User: The target is the GRAM domain-containing protein from Curtobacterium, and the binder is a 71-residue minibinder.
Target sequence: MNGSRGDAERERLDAALLAEEVVLSVAEAKTIIPSTKGLLAITAARVIYTSKRRSWTADLHQAATVSLTRERSRGTIRITSASHVEVFSAKWDAASDLVNVLLTQQAALAEASP
Starting binder sequence: MLRRILKTDNMEIYASPDGRTIVVIFYVPPGETAAERLAEELALANEYIRRAVENREGKVELIFILRPRPQ

Predicted starting complex, target first:
């Protein structure tokens, strides 16, 4: 069922990347209101979400609190940037990996700051 | 009511009494090794988090905060 849809999802994500931008971690994730399935990805500089209905990005160097809530096999990721809060649900292992990569890239950006 | 349950050179972990809210604060050191230091601290934090999540039914909330290291 999801094989051919996986191709379309990845094509939408690839179209949202900047030139030469590389995905470091990606997983299927759902928004909550409305519940829409898509891909949530971390690059060296951004968090990117894409689905059929919407896309959203945030720069990682914006200081943010990230929370991760486990309930059963699901993880809920809350990303707070200056004026925005976005909430995503994913399988726990995927959510945990996304958050770990996000935090590592935030630290790498802090290193590069003049 | 959170209590500090772990302290390392660049990290503190706080937990609520029931263990269902865990706050991990990373203190990002100045200079070119911040990502490497955070990766090491994340490995320690992840082991603690795994145990906390594995041993509890229901909701567990994890909050991650990056702060500059104070002088």
């Amino acid at each position: 069922m999801n094989g051919s849809r996986g191709d379309a999802e990845r094509e939408r994500l690839d179209a949202a990347l900047l030139a030469e931008e590389v995905v470091l971690s990606v997983a299927e994730a759902k928004t909550i209101i409305p519940s829409t399935k898509g891909l949530l990805a971390i690059t060296a500089a951004r968090v990117i979400y894409t689905s059929k209905r919407r896309s959203w990005t945030a720069d990682l160097h914006q200081a943010a609190t990230v929370s991760l809530t486990r309930e059963r096999s699901r993880g809920t990721i809350r990303i707070t940037s200056a004026s925005h809060v976005e909430v995503f649900s994913a399988k726990w292992d995927a959510a945990s990996d996304l958050v770990n990569v996000l935090l590592t890239q935030q630290a790498a950006l802090a290193e590069a700051s003049p | 009511m959170l209590r500090r349950i772990l302290k390392t050179d660049n990290m503190e972990i706080y937990a609520s009494p029931d263990g269902r809210t865990i706050v991990v604060i990373f203190y990002v050191p100045p200079g070119e090794t911040a990502a490497e230091r955070l990766a090491e601290e994340l490995a320690l934090a992840n082991e603690y988090i795994r145990r906390a999540v594995e041993n509890r039914e229901g909701k567990v909330e994890l909050i991650f905060i990056l702060r500059p290291r104070p002088q």
Structures and outcomes here are all computed by a structural model; they are likely, but nobody has verified them by measurement. The first trial combines p.Val28Leu/p.Leu38Tyr/p.Glu61Asn. In the binder, Val28 (a strand) lies lightly against target Ala110, Leu38 (the helix) packs against target Leu103 and Ala107, and Glu61 (the last strand) grazes target Leu68 and Thr69. Should this trio go into the affinity-maturation round?

Expert: No; it seems to undermine the predicted binding, and by a large margin, so the starting design remains the running best. The model no longer settles on a placement for the binder, which leaves no new contacts to read. One possible reason is that Tyr38 brings bulk and a polar hydroxyl to a spot where a nonpolar side chain met Leu103 and Ala107, but the three swaps can't be separated.

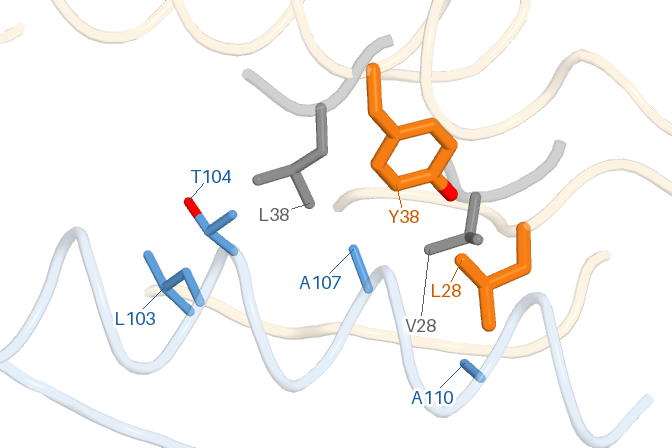
Binder swaps p.Leu38Tyr and p.Val28Leu near target Leu103, Thr104, Ala107 and Ala110, with the old side chains gray, the new ones orange and the target's residues blue. Each close-up shows one of several predicted models, with close polar atoms joined by dashes; only those that persist from model to model count as bonds in the text.

User: Next is p.Gly31Asp/p.Asn46Arg/p.Val53Ser. Gly31, in a loop, sits close to target Glu111. Asn46, on the helix, hydrogen-bonds to target Asn100, and Val53, near the helix's end, packs against target Arg70. If these swaps were made, would predicted binding to the target suffer?

Expert: Yes, binding would be expected to suffer badly, and the running best is unchanged. Again the model finds no dependable pose. Asp31 would put a negative charge near the target's own negative Glu111, which may contribute, though the trial can't say how much each swap matters.

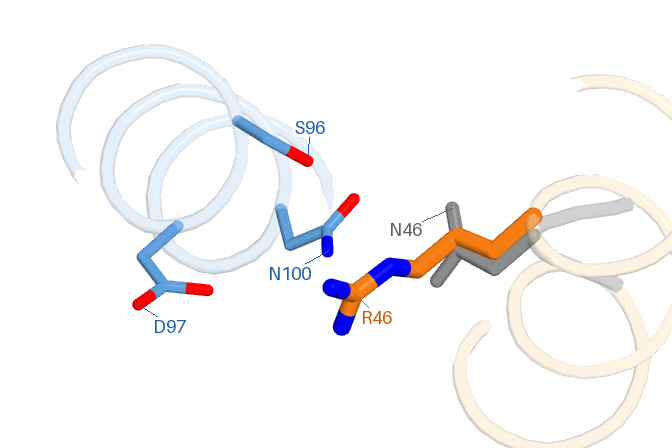
Binder swap p.Asn46Arg near target Ser96, Asp97 and Asn100.

User: Then p.Ala35Val/p.Val60Ala/p.Leu62Lys. Ala35, on the helix, packs on target Ala108, and its backbone hydrogen-bonds to target Glu111. Val60 and Leu62 are on the last strand, where their backbones pair with target Arg70 and Leu68; Leu62's side chain also rests on Leu68 and Trp92. Would this strengthen how the binder grips the target?

Expert: No, it is predicted to weaken the grip severely, so nothing is carried forward. The pose is lost here too. A likely contributor is Lys62, which places a charge where a nonpolar side chain had lain against Leu68 and Trp92, but the other two swaps share the blame.

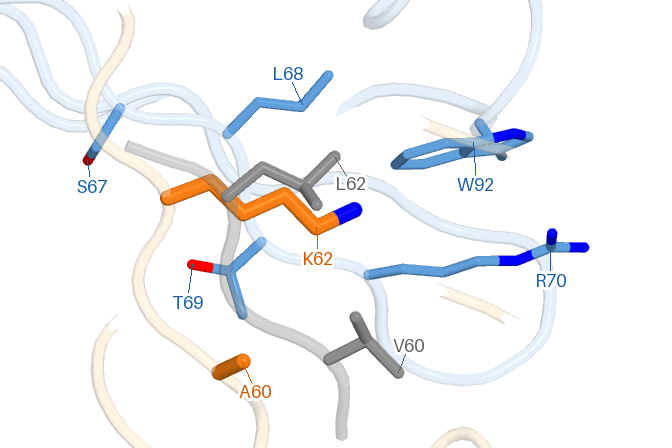
Binder swaps p.Leu62Lys and p.Val60Ala near target Ser67, Leu68, Thr69, Arg70 and Trp92.

User: Now a lone swap at that same strand position, p.Leu62Ile. The old Leu62 has the contacts just described: backbone pairing with target Leu68, and side-chain packing on Leu68 and Trp92. Is the p.Leu62Ile variant an improvement over the running best for binding the target?

Expert: Yes, a predicted improvement, and Ile62 joins the running best. The backbone pairing with Leu68 remains, yet the side-chain packing on Leu68 and Trp92 is no longer seen. The contacts therefore don't explain the gain. What can be said is that the swap keeps the side chain nonpolar and the same size.

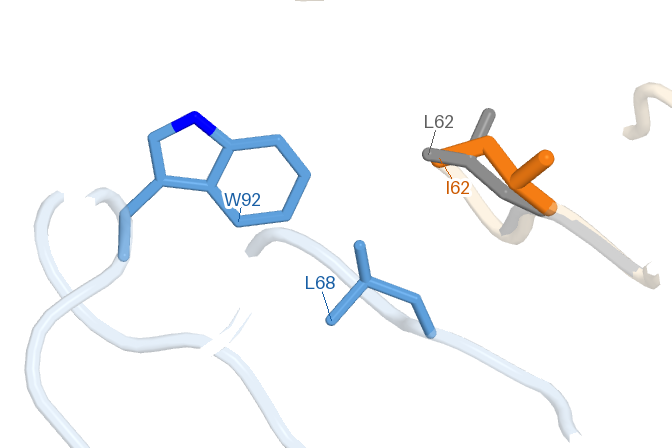
Binder swap p.Leu62Ile near target Leu68 and Trp92.

User: With Ile62 in place, consider p.Asn10Asp/p.Ala34Arg/p.Lys59Pro. Asn10 is in a loop and has no steady contact with the target. Ala34, on the helix, packs on target Glu111, and Lys59, in the loop before the last strand, packs on target Thr69. Is predicted binding to the target diminished in this variant?

Expert: Yes, diminished, according to the model, and the running best stays put. Arg34 reaches both Ala110 and Glu111, while Pro59 shifts from Thr69 to Glu71. Elsewhere, binder Asn46 loses its hydrogen bond to target Asn100. Pro59 also gives up a positive charge close to negative Glu71, a possible cost, but the trial doesn't isolate it.

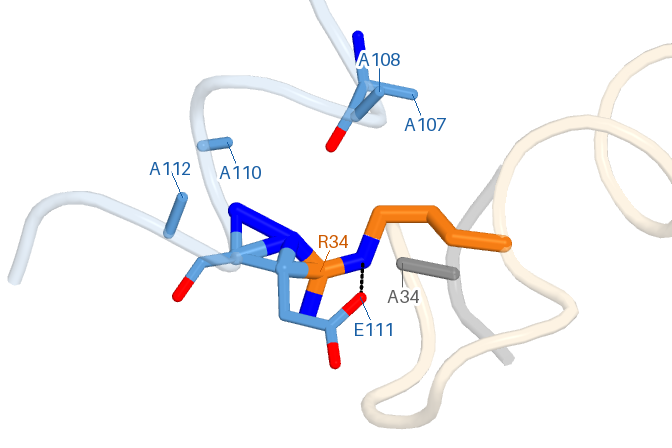
Binder swap p.Ala34Arg near target Ala107, Ala108, Ala110, Glu111 and Ala112.

User: The next trial is p.Phe26Lys/p.Leu38Ala/p.Ile62Met. Phe26, on a strand, lightly touches target Leu103. Leu38 packs against target Leu103, Thr104 and Ala107. Ile62 pairs through its backbone with target Leu68. Should it go into the affinity-maturation round?

Expert: No; it seems to undermine the modelled binding heavily, and the running best is kept. Met62 holds the backbone pairing and packs on Leu68 and Trp92, but Lys26 and Ala38 have no steady target contact. Binder Ala35 also loses its packing on target Ala108. Ala38 is probably too small to fill Leu38's place, though Lys26 could matter as well.

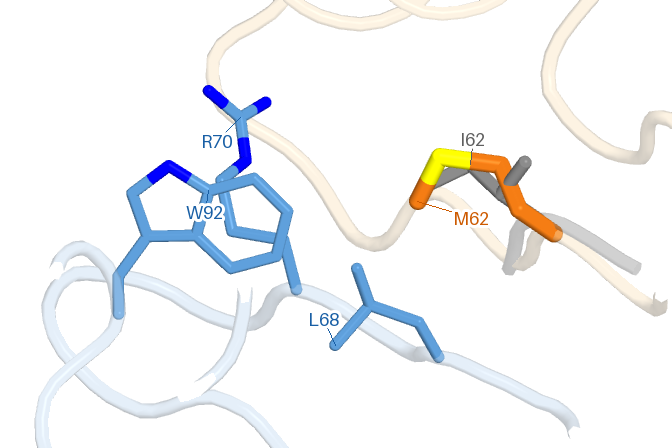
Binder swap p.Ile62Met near target Leu68, Arg70 and Trp92.

User: Here's another single swap, p.Asn46Asp, on the helix. Asn46 hydrogen-bonds to target Asn100. If it were made, would predicted binding to the target suffer?

Expert: Yes, binding would be expected to suffer, and greatly, so Asn46 stays in the running best. Surprisingly, Asp46 still hydrogen-bonds to Asn100, so the contacts don't account for the drop. The plain difference is a new negative charge, which this spot may not welcome.

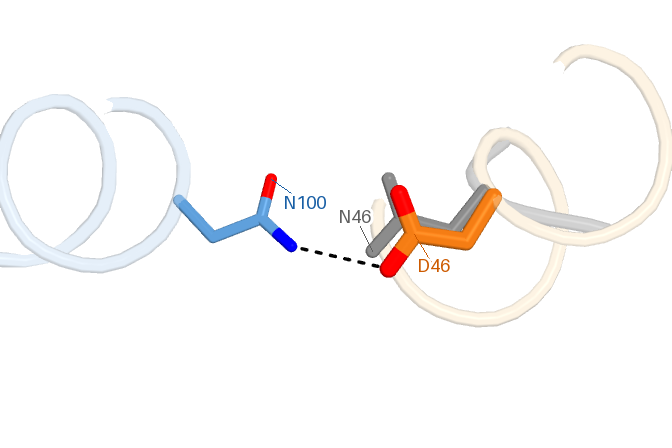
Binder swap p.Asn46Asp near target Asn100.

User: What about p.Gly31Ala/p.Ala35Asn/p.Glu61His? Gly31 lightly touches target Glu111, Ala35 packs on target Ala108, and Glu61 skims target Ser67, Leu68 and Thr69. Would this strengthen how the binder grips the target?

Expert: No, it is predicted to weaken the grip, and the running best doesn't change. Two of the new residues do make contacts: Ala31 packs on Glu111, and His61 both packs on and hydrogen-bonds to Thr69. But Asn35 has no steady contact, and binder Leu38 drops its packing on target Leu103 and Ala107. Polar Asn35 may fit poorly beside nonpolar Ala108, though no single swap can be held responsible.

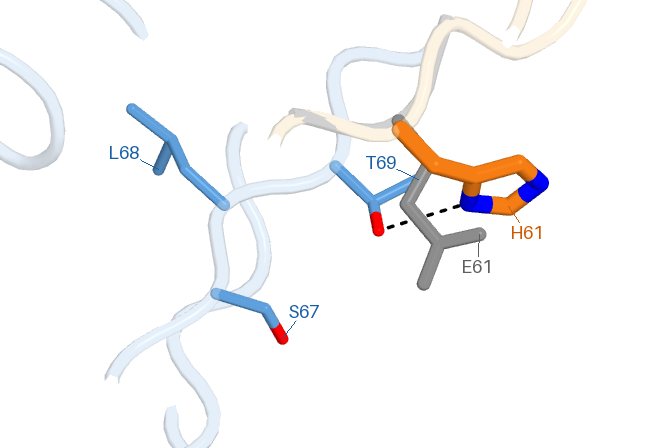
Binder swap p.Glu61His near target Ser67, Leu68 and Thr69.

User: Then comes a trio on the last strand, p.Ile62Met/p.Ile63Glu/p.Leu66Tyr. Ile62 pairs through its backbone with target Leu68, Ile63 brushes target Val66 and Ser67, and Leu66 packs on target Gln106. Is this variant an improvement over the running best for binding the target?

Expert: No, it's predicted to be on par, so the running best is retained. Met62 keeps the pairing and packs on Leu68 and Trp92. Glu63 still only brushes the target. Tyr66 packs on Gln106 and Ala107 and hydrogen-bonds to the backbone of Leu103. Meanwhile, binder Leu38 loses its packing on target Leu103, so gains and losses may roughly cancel.

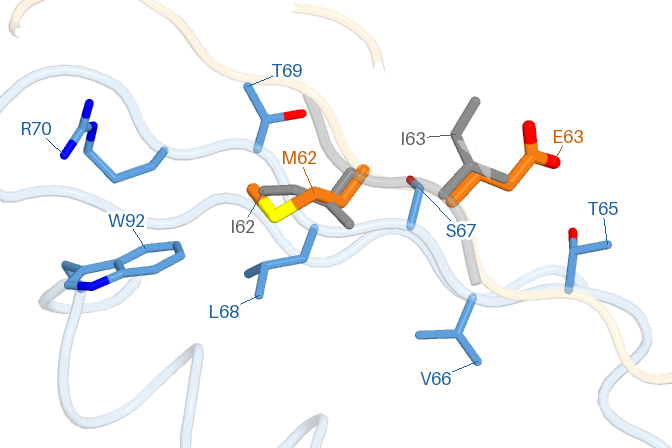
Binder swaps p.Ile62Met and p.Ile63Glu near target Thr65, Val66, Ser67, Leu68, Thr69, Arg70 and Trp92.

User: Back to the helix, with p.Leu42Ile/p.Asn46Gly/p.Gly58Val. Leu42 packs on target Asn100, Asn46 hydrogen-bonds to that same residue, and Gly58, in a loop, lightly touches target Arg70. Is predicted binding to the target diminished in this variant?

Expert: No, it is undiminished in the model, but it isn't better either, so the running best stands. Ile42 only grazes Thr104, Gly46 touches nothing steadily, and Val58 is still just near Arg70. Binder Val28 and Ile49 pick up packing on target Ala110 and Trp92, which may compensate. The hydrogen bond from Asn46 thus looks dispensable, at least in this combination.

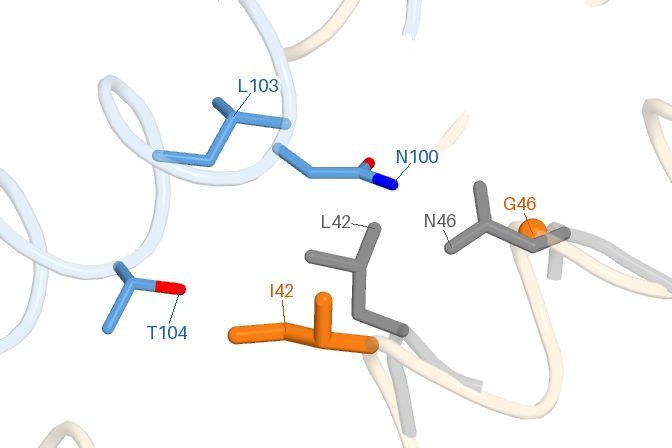
Binder swaps p.Leu42Ile and p.Asn46Gly near target Asn100, Leu103 and Thr104.

User: Now p.Val60Tyr alone. Val60, on the last strand, pairs through its backbone with target Arg70. Should it go into the affinity-maturation round?

Expert: No; it seems to undermine the computed binding, and Val60 remains in the running best. Tyr60 keeps the backbone pairing with Arg70, and no other contact change stands out, so the contacts leave the loss unexplained. The larger, aromatic side chain may simply suit this position less well.

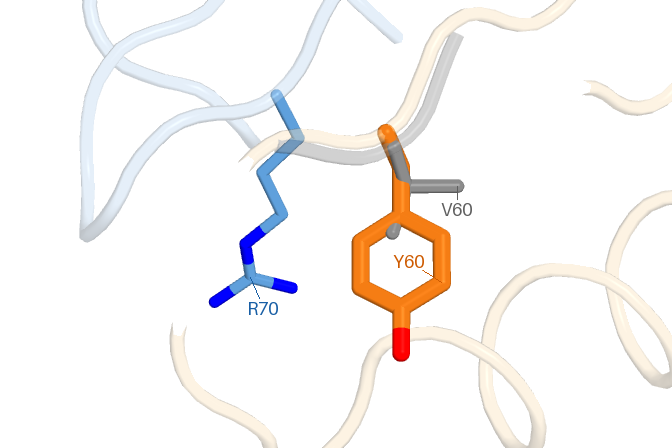
Binder swap p.Val60Tyr near target Arg70.

User: Position 60 comes up again in p.Ala34Arg/p.Leu44Ile/p.Val60Ile. Ala34 packs on target Glu111, Leu44 is on the helix without a steady target contact, and Val60 has its backbone pairing with target Arg70. If these were made, would predicted binding to the target suffer?

Expert: No, binding would be expected to improve, and all three swaps enter the running best. Arg34 now forms a salt bridge with Glu111, hydrogen-bonds to the backbone of Ala107 and Ala108, and packs on all three. Ile60 keeps its pairing, and Ile44 still has no steady contact. The opposite charges of Arg34 and Glu111 offer a likely reason, though the other swaps may contribute.

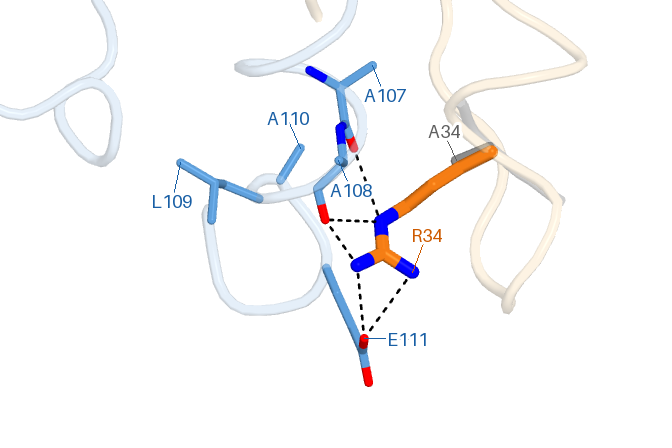
Binder swap p.Ala34Arg near target Ala107, Ala108, Leu109, Ala110 and Glu111.

User: From that new running best, the trial is p.Glu61Leu/p.Phe64Ile/p.Pro68Trp, all on the last strand. Glu61 skims target Ser67, Leu68 and Thr69. Phe64 pairs through its backbone with target Val66 and packs on target Val99 and Leu103. Pro68 has no steady target contact. Would this strengthen how the binder grips the target?

Expert: No, it is predicted to weaken the grip drastically, so the running best is untouched. The model can't place this variant reliably. Ile64 lacks the aromatic ring that lay against Val99 and Leu103, which may be part of the problem, but the trial doesn't separate it from the other two.

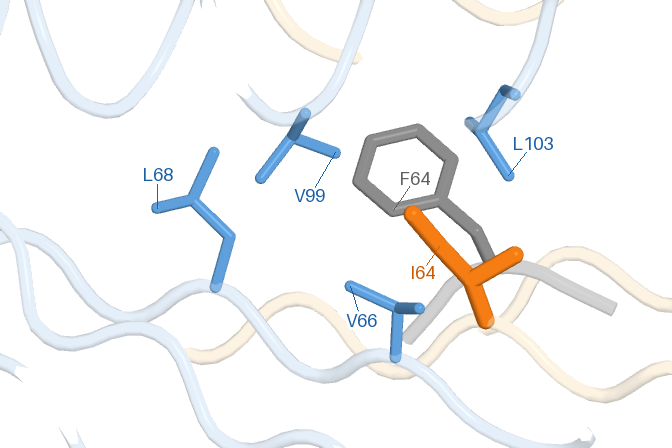
Binder swap p.Phe64Ile near target Val66, Leu68, Val99 and Leu103.

User: Phe64 changes differently in p.Ala39Arg/p.Phe64Tyr/p.Arg69Ala. Its contacts are as before, with target Val66, Val99 and Leu103. Ala39, on the helix, and Arg69, in the loop after the last strand, have no steady target contact. Is this variant an improvement over the running best for binding the target?

Expert: Yes, a predicted improvement, and the trio is carried forward. Tyr64 keeps every contact Phe64 had, and Arg39 now packs on Thr104. Ala69 still touches nothing steadily. Binder Arg34 adds a hydrogen bond to the backbone of target Ala110 but loses its packing on Glu111. The longer Arg39 side chain probably helps by reaching the target, though the credit can't be divided.

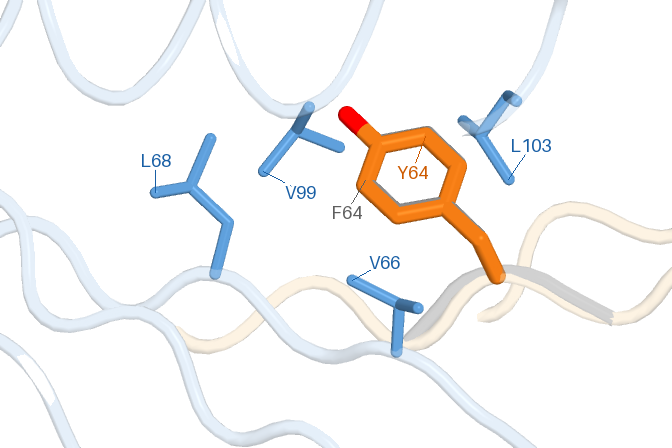
Binder swap p.Phe64Tyr near target Val66, Leu68, Val99 and Leu103.

User: Back to position 46, with p.Asn46Tyr on its own. In the current running best, Asn46 only lightly touches target Asn100. Is predicted binding to the target diminished in this variant?

Expert: Yes, strongly diminished in the model, and Asn46 stays. Tyr46 makes only light contact with Ser96 and Asn100, while binder Leu42 trades its packing on target Asn100 for Thr104. The bulk of the aromatic side chain may be hard to accommodate here.

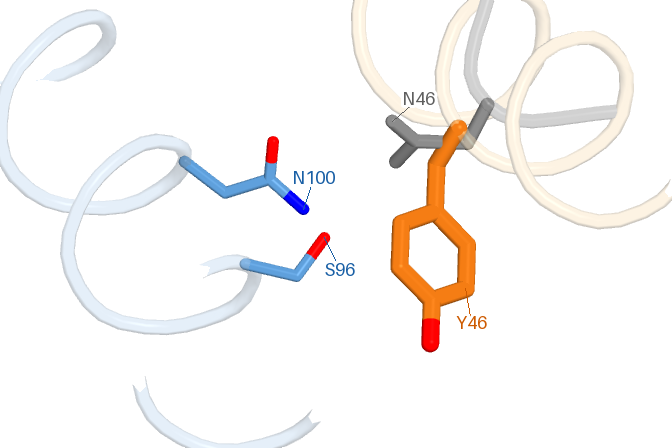
Binder swap p.Asn46Tyr near target Ser96 and Asn100.

User: The next trio is p.Arg39Met/p.Leu42Thr/p.Tyr64Met. Arg39 packs on target Thr104, Leu42 on target Asn100 and Leu103, and Tyr64 on target Val99 and Leu103, with its backbone paired to target Val66. Should it go into the affinity-maturation round?

Expert: No; it seems to undermine the predicted binding by a wide margin, and the running best holds. No trustworthy pose comes out. Thr42 is smaller and more polar than Leu42, and Met64 lacks the aromatic ring, so either could weaken the contact with Leu103. The trial can't tell them apart.

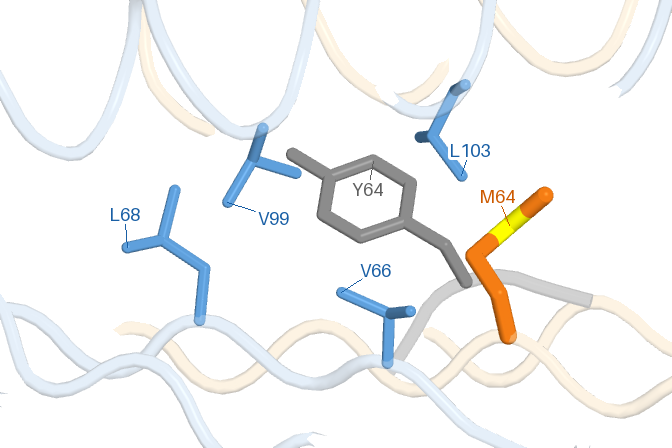
Binder swap p.Tyr64Met near target Val66, Leu68, Val99 and Leu103.

User: Finally, p.Asn46Asp returns, this time in the newer background, where Asn46 only lightly touches target Asn100. If it were made, would predicted binding to the target suffer?

Expert: Yes, binding would be expected to suffer, though less severely than when this swap was made in the earlier background. The running best is unchanged. Asp46 gains a hydrogen bond to Asn100, and binder Arg34 packs on target Glu111 again, so the contacts look better while the prediction is worse. The added negative charge remains the simplest suspect.

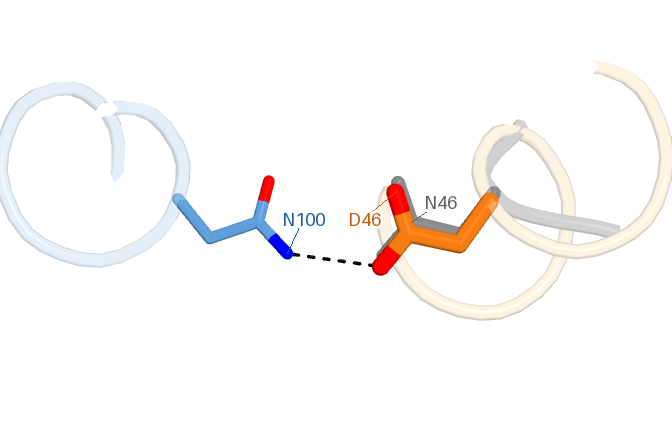
Binder swap p.Asn46Asp near target Asn100.

User: So which design comes out on top, and what does this target want from a binder?

Expert: The overall best is the design that gained Arg39, Tyr64 and Ala69, on top of Arg34, Ile44, Ile60 and Ile62 from earlier trials. It is predicted to bind far better than the start.
Final binder sequence: MLRRILKTDNMEIYASPDGRTIVVIFYVPPGETRAERLREELAIANEYIRRAVENREGKIEIIYILRPAPQ

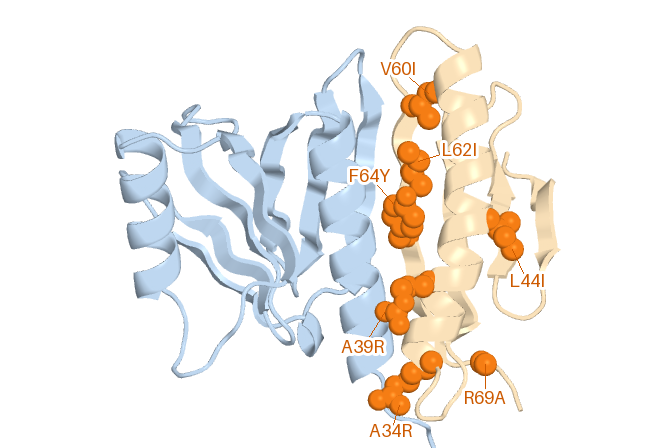
The whole final complex, with the target pale blue, the binder pale orange and the side chains that differ from the start shown as orange spheres.

On the helix, the predictions favor nonpolar side chains at 38 and 42, facing target Leu103 and its neighbors. Leu38 gave way to Tyr or Ala only in trials that failed badly, and Leu42 tolerated Ile but not, it seems, Thr, always alongside other swaps. Small Ala35 suits target Ala108; Val and Asn there came only in losing trios. Arg34 can reach the backbone of target Ala107, Ala108 and Ala110, and can pair with Glu111, but it appeared in one losing trio as well as a winning one. Arg39, beside Thr104, looks useful with less certainty.

On the last strand, backbone pairing with target Val66, Leu68 and Arg70 runs through positions 64, 62 and 60. Position 64 appears to want an aromatic side chain, Phe or Tyr, against Val99 and Leu103. Ile62 has the clearest support, since it was predicted to help on its own; Met62 gave mixed results, and Lys62 appeared only in a failure. At 60, Ile came with a gain, while Tyr alone was predicted to hurt.

The firmest warning concerns position 46. Asp, tried alone twice, and Tyr, tried alone once, were all predicted to hurt, whereas Gly was tolerated in a trio. The predictions favor leaving Asn46 alone, and not trusting one extra hydrogen bond as a sign of a better binder.